# A minibinder against the loops of Wag31

A loop-rich protein surface poses an awkward chemical problem: prolines, glycines, exposed backbone, hydrophobic side chains and charges lie side by side, and a partner must accommodate them together. Such a site occurs on the cell wall synthesis protein Wag31 from Actinokineospora, approached here with an 80-residue helical minibinder. All structures and outcomes come from a predictive model, and real binding may differ.

Target sequence, possibly one domain of the protein: MTPEEVHAARFSKPAVGRRGYDEDEVDAFLDRVVDALEGRTRLTAAEVHEVSFGKPPIGRRGYYESEVDDFLDRVAAHFAHHPPPPAPSPRPLTDHDIRTARFPPTPFGRRGYDATEVDAFLLKAEEAFRGTVDLTAQDVRDTKFGPSPRLGPGYREADVDAFLEAIATELTRRRT

Starting binder: SNYYSPEEQREIFVELLFEELRKMARSGKSYEEQVAFARRTYQTGVAFMRENGFDYLERAISLEELIELVKRFIEREAAQ

Each candidate is made from the current lead, initially the starting binder, and compared with it.

## The binder's amino-terminal end

The first candidate carries P6L, which leaves computed binding about level. Pro6, in helix 1, has no steady target contact, and leucine only grazes the target's Phe53. New contacts elsewhere, including hydrogen bonds to the target's Asp69 and Arg110, bring no net benefit, and the mutation is not kept.

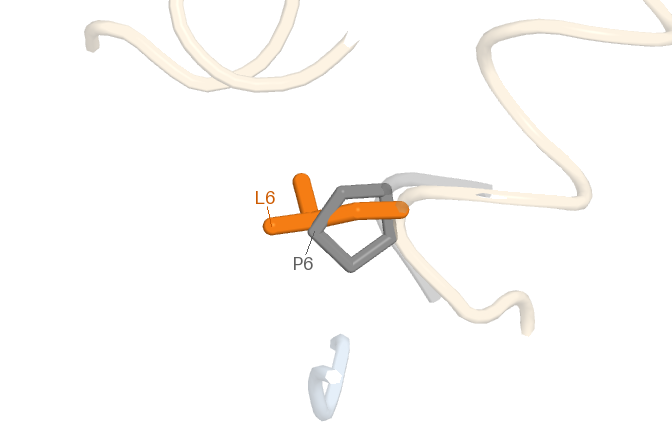
P6L, with the old side chain in gray and the new in orange; target residues, blue in the close-ups, are too distant to appear here. In every panel, a dashed line is a polar contact in that particular model; some don't hold up in repeat predictions, and the text doesn't count them.

Y4I also makes little difference by the score. Tyr4, in the binder's opening loop, brushes the target's Arg110, whereas isoleucine packs against both Pro107 and Arg110. However, the pose shifts and the binder's Gln9 loses its hydrogen bond to the backbone of target Phe108. Gain and loss may cancel, and the lead stands.

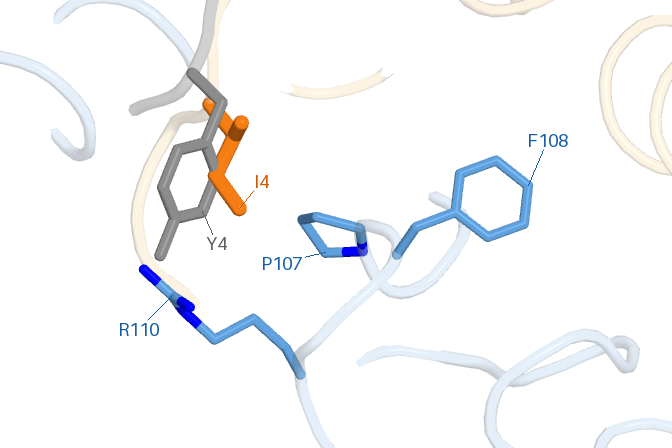
Y4I beside target Pro107, Phe108 and Arg110.

## Around the target's Phe103, Phe108 and Leu151

L57W is predicted to weaken binding. Leu57, in helix 3, packs against the target's Phe108, but with tryptophan the model cannot place the binder reliably. The larger, rigid indole may not fit the space that leucine fills.

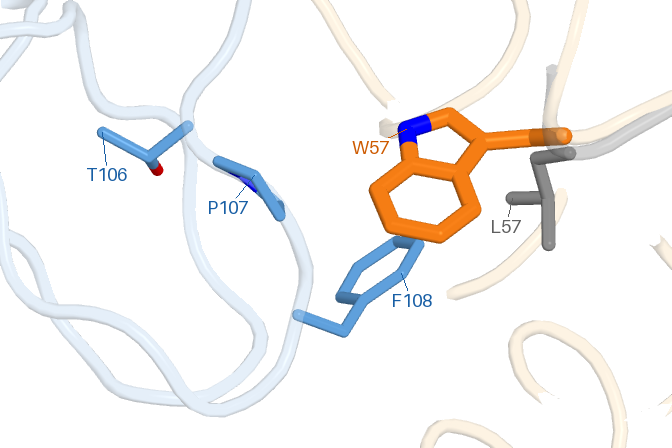
L57W with target Thr106, Pro107 and Phe108.

With N52G, computed binding goes down. Asn52, in helix 2, forms a hydrogen bond to the backbone of target Phe103, and the glycine candidate has no dependable bound arrangement. Glycine offers no side chain to the target and tends to loosen helices, either of which could explain the result.

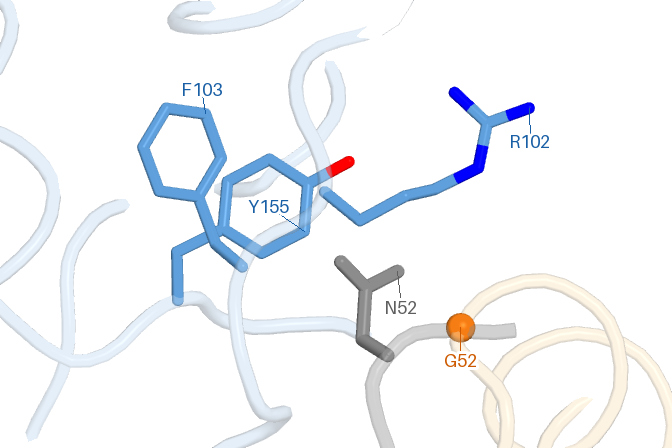
N52G near target Arg102, Phe103 and Tyr155.

The candidate combining L16E and L57Y underperforms severely in silico. In the lead, Leu16 of helix 1 rests on target Leu151 and Leu57 on target Phe108; after the mutations, the binder's position is uncertain. A carboxylate against a hydrocarbon surface is plausibly costly, as is a bulky phenol in a leucine's place, but their effects cannot be separated.

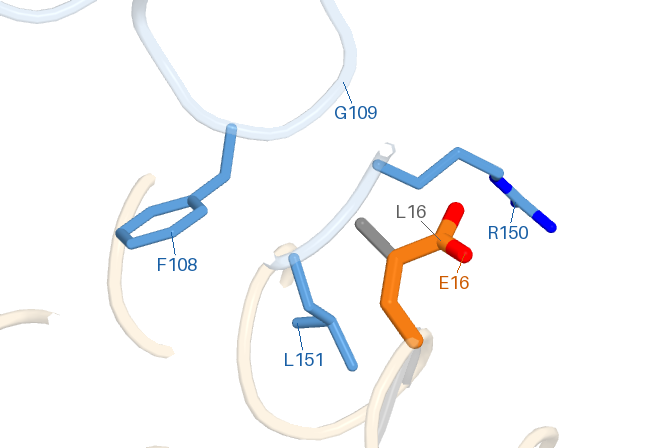
L16E with target Phe108, Gly109, Arg150 and Leu151.

Q9Y is expected to give a weaker binder. From helix 1, Gln9 packs against the target's Pro107 and Phe108 and hydrogen-bonds to the Phe108 backbone. Tyrosine retains only the Phe108 packing, in a shifted pose. Glutamine's flexible reach and terminal amide seem better suited to this exposed backbone.

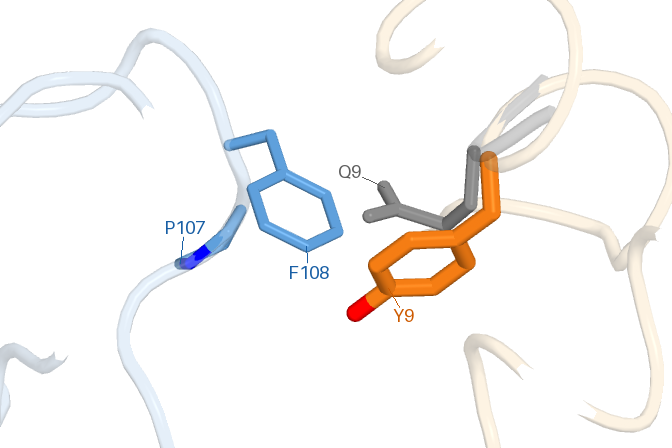
Q9Y beside target Pro107 and Phe108.

Together, Q9I and F13M are inferior by the score. Isoleucine keeps none of Gln9's contacts in steady form, while Met13 holds target Phe108 but loses the Leu151 contact that Phe13 makes from helix 1. The binder moves, and its Met49 and Asn52 let go of Phe108 and the Phe103 backbone, respectively. Either mutation could be responsible, and the starting binder remains the current lead.

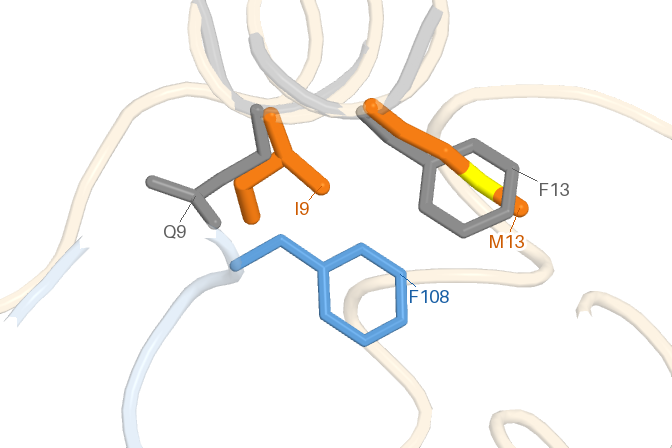
Q9I and F13M around target Phe108.

## The flanking arginines

The pair N2D and E19D outperforms the current lead in silico. In the opening loop, Asn2 packs against target Ser52, whereas Asp2 forms a salt bridge with target Arg110. In helix 1, Asp19 preserves Glu19's salt bridge to target Arg150 with a shorter side chain. The added charge pair is a plausible explanation, although neither mutation is tested alone. Both are carried forward.

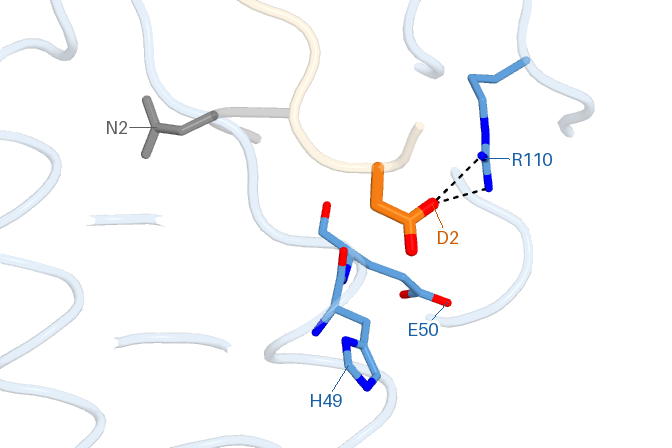
N2D with target His49, Glu50 and Arg110.

## The face of helix 2

G45M sends computed binding sharply up. Gly45 has no steady contact, but methionine reaches the target's Phe108, Gly152 and Pro153. The pose adjusts, and the binder's Thr44 also settles against Pro153. A flexible, nonpolar side chain probably fills a vacancy between the two target loops, and replacing glycine may also steady the helix. This candidate becomes the current lead.

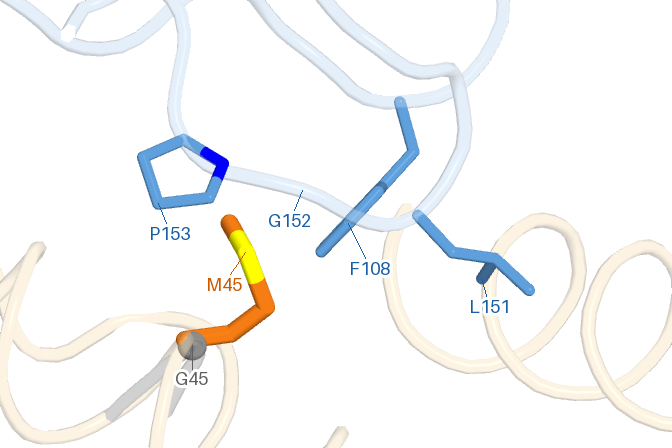
G45M among target Phe108, Leu151, Gly152 and Pro153.

N52F is predicted to weaken binding greatly. It exchanges the hydrogen bond to the target's Phe103 backbone for packing against Arg102 and Tyr155. As the pose shifts, the binder's Met45 gains target Leu151, but its Phe48 loses target Gly154. The rigid ring may be accommodated only by disturbing the neighboring fit, so Asn52 stays.

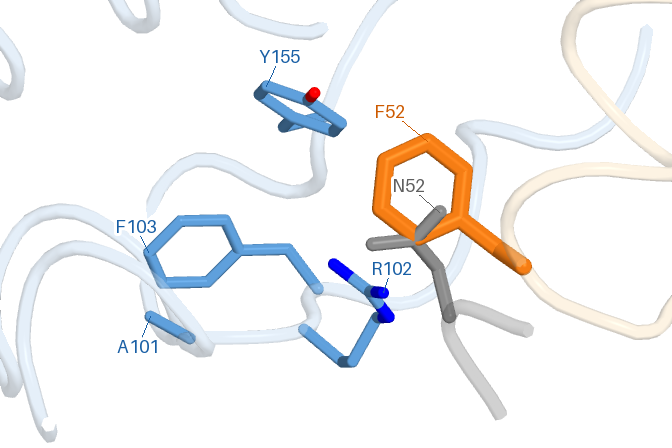
N52F with target Ala101, Arg102, Phe103 and Tyr155.

M45L has no appreciable effect on predicted binding. Leucine keeps methionine's contacts with target Phe108 and Gly152 and trades Pro153 for Leu151, while the binder's Thr41 loses Leu151. The space apparently accepts either nonpolar shape, and the lead retains Met45.

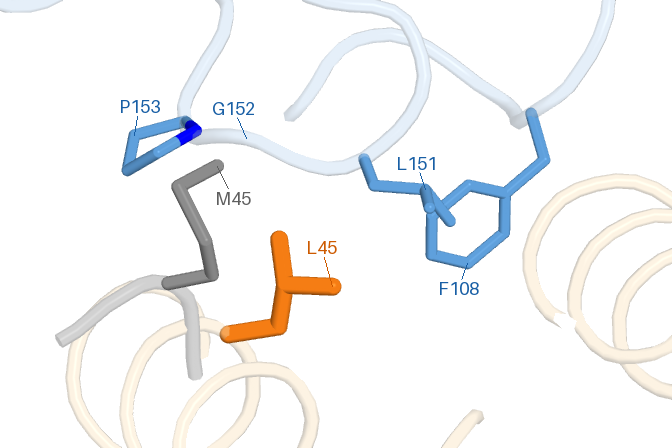
M45L among target Phe108, Leu151, Gly152 and Pro153.

## The rim and the proline-rich surface

With Y3Q and Y56S, the candidate underperforms in silico. Tyr3 has no steady contact in the current lead, and glutamine merely skims target Arg156. Serine removes the light contact that Tyr56, in helix 3, makes with target Pro105, Thr106 and Pro107.

Elsewhere, the binder's Tyr4 gives up a hydrogen bond to the Pro105 backbone and engages Arg110, while its Leu16 and Met49 lose packing on Arg150 and Phe108, respectively. The tyrosines may support their neighbors indirectly, but the loss cannot be assigned to either mutation.

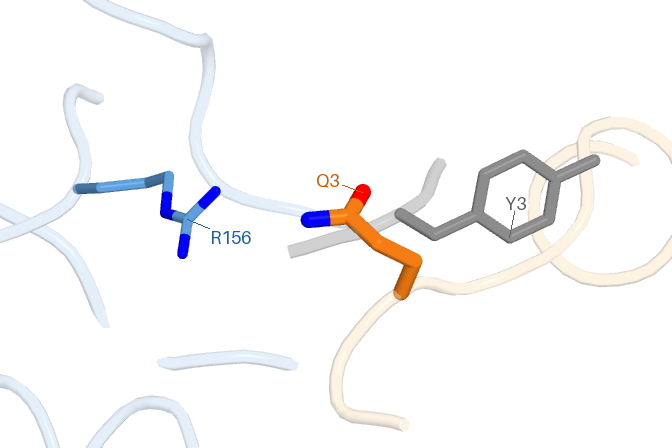
Y3Q near target Arg156.

F48E is expected to make a far weaker binder. Phe48, in helix 2, lies against the target's Pro105, Ala115, Pro153, Gly154 and Tyr155; with glutamate, no reliable complex emerges. An aromatic face suits proline and tyrosine rings, whereas a carboxylate would probably lose both that packing and its surrounding water.

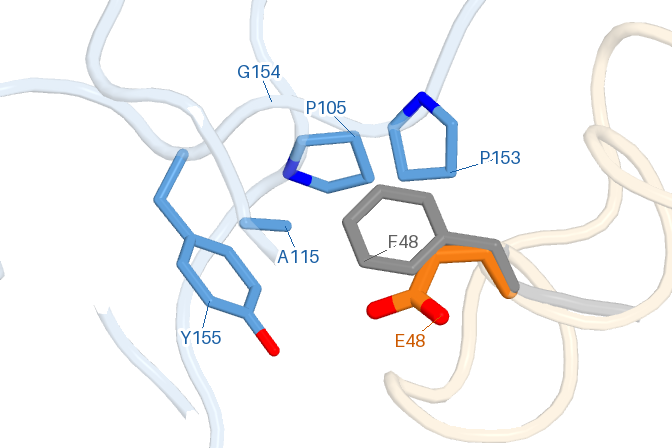
F48E with target Pro105, Ala115, Pro153, Gly154 and Tyr155.

N52L is predicted to strengthen binding. Leucine forgoes asparagine's hydrogen bond to the target's Phe103 backbone and packs against Arg102, Pro105 and Tyr155. Given the glycine and phenylalanine results, this position seems to reward a medium-sized side chain, with well-fitted nonpolar contact worth more than the hydrogen bond. The mutation joins the lead.

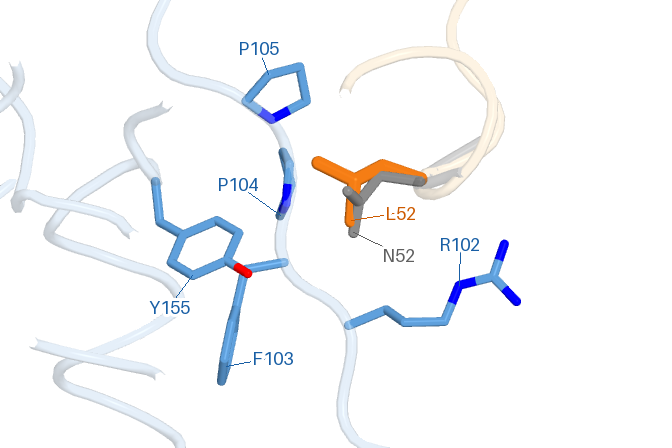
N52L with target Arg102, Phe103, Pro104, Pro105 and Tyr155.

Computed binding falls with E20S. Glu20, in helix 1, packs against target Leu151, which serine scarcely reaches. Glutamate's methylene groups probably supply useful contact despite its charged tip, and serine is also less favorable in a helix. Glu20 is retained.

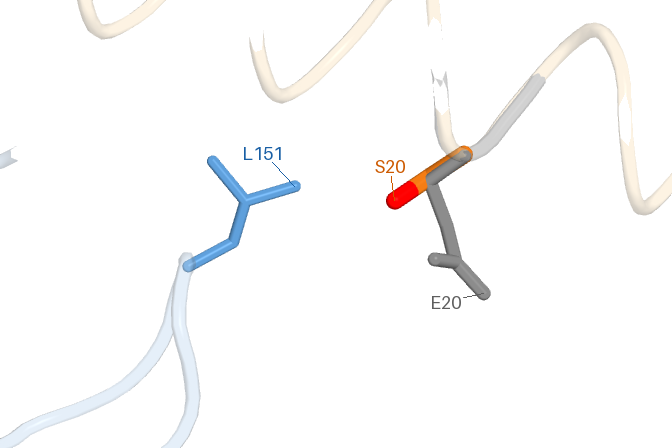
E20S beside target Leu151.

## The assembled interface

The best design carries N2D, E19D, G45M and N52L. It is far superior to the starting binder by the score, and its interface is predicted with confidence.

Final binder: SDYYSPEEQREIFVELLFDELRKMARSGKSYEEQVAFARRTYQTMVAFMRELGFDYLERAISLEELIELVKRFIEREAAQ

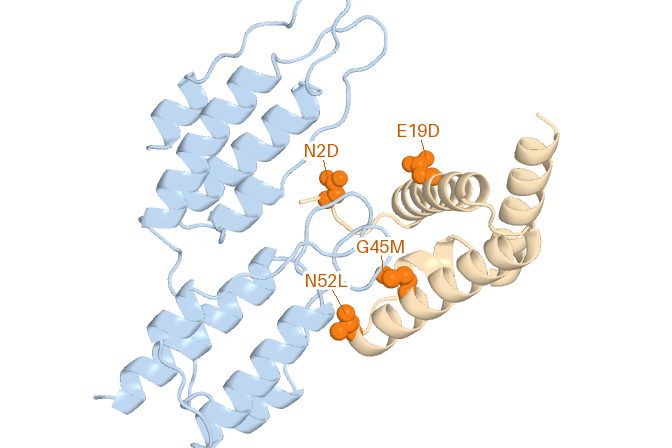
The final complex, with the target in pale blue, the binder in pale orange and the mutated side chains as orange spheres.

The predictions favor a nonpolar face spanning both target loops. The binder's Ile12, Phe13, Met49 and Leu57 surround target Phe108, while its Phe13, Leu16, Glu20 and Thr41 cover target Leu151. Helix 2 does best with methionine or leucine at position 45, the aromatic Phe48 against Pro105, Pro153 and Tyr155, and leucine at 52. The binder's Phe54 adds packing on target Pro104 and Pro105.

Polar groups appear useful where target backbone is exposed, as with the binder's Gln9 at Phe108 and Tyr4 at Pro105. Aspartates at binder positions 2 and 19 are favored as a pair, although their salt bridges are not among the final model's contacts, where the binder's Lys23 sits near the like-charged target Arg150.

The predictions argue against charge at binder position 48, glycine at 45 or 52, large rings at 9, 52 or 57, and shortening Glu20 to serine. On this surface, they favor side chains that fill the available space while preserving their neighbors' contacts.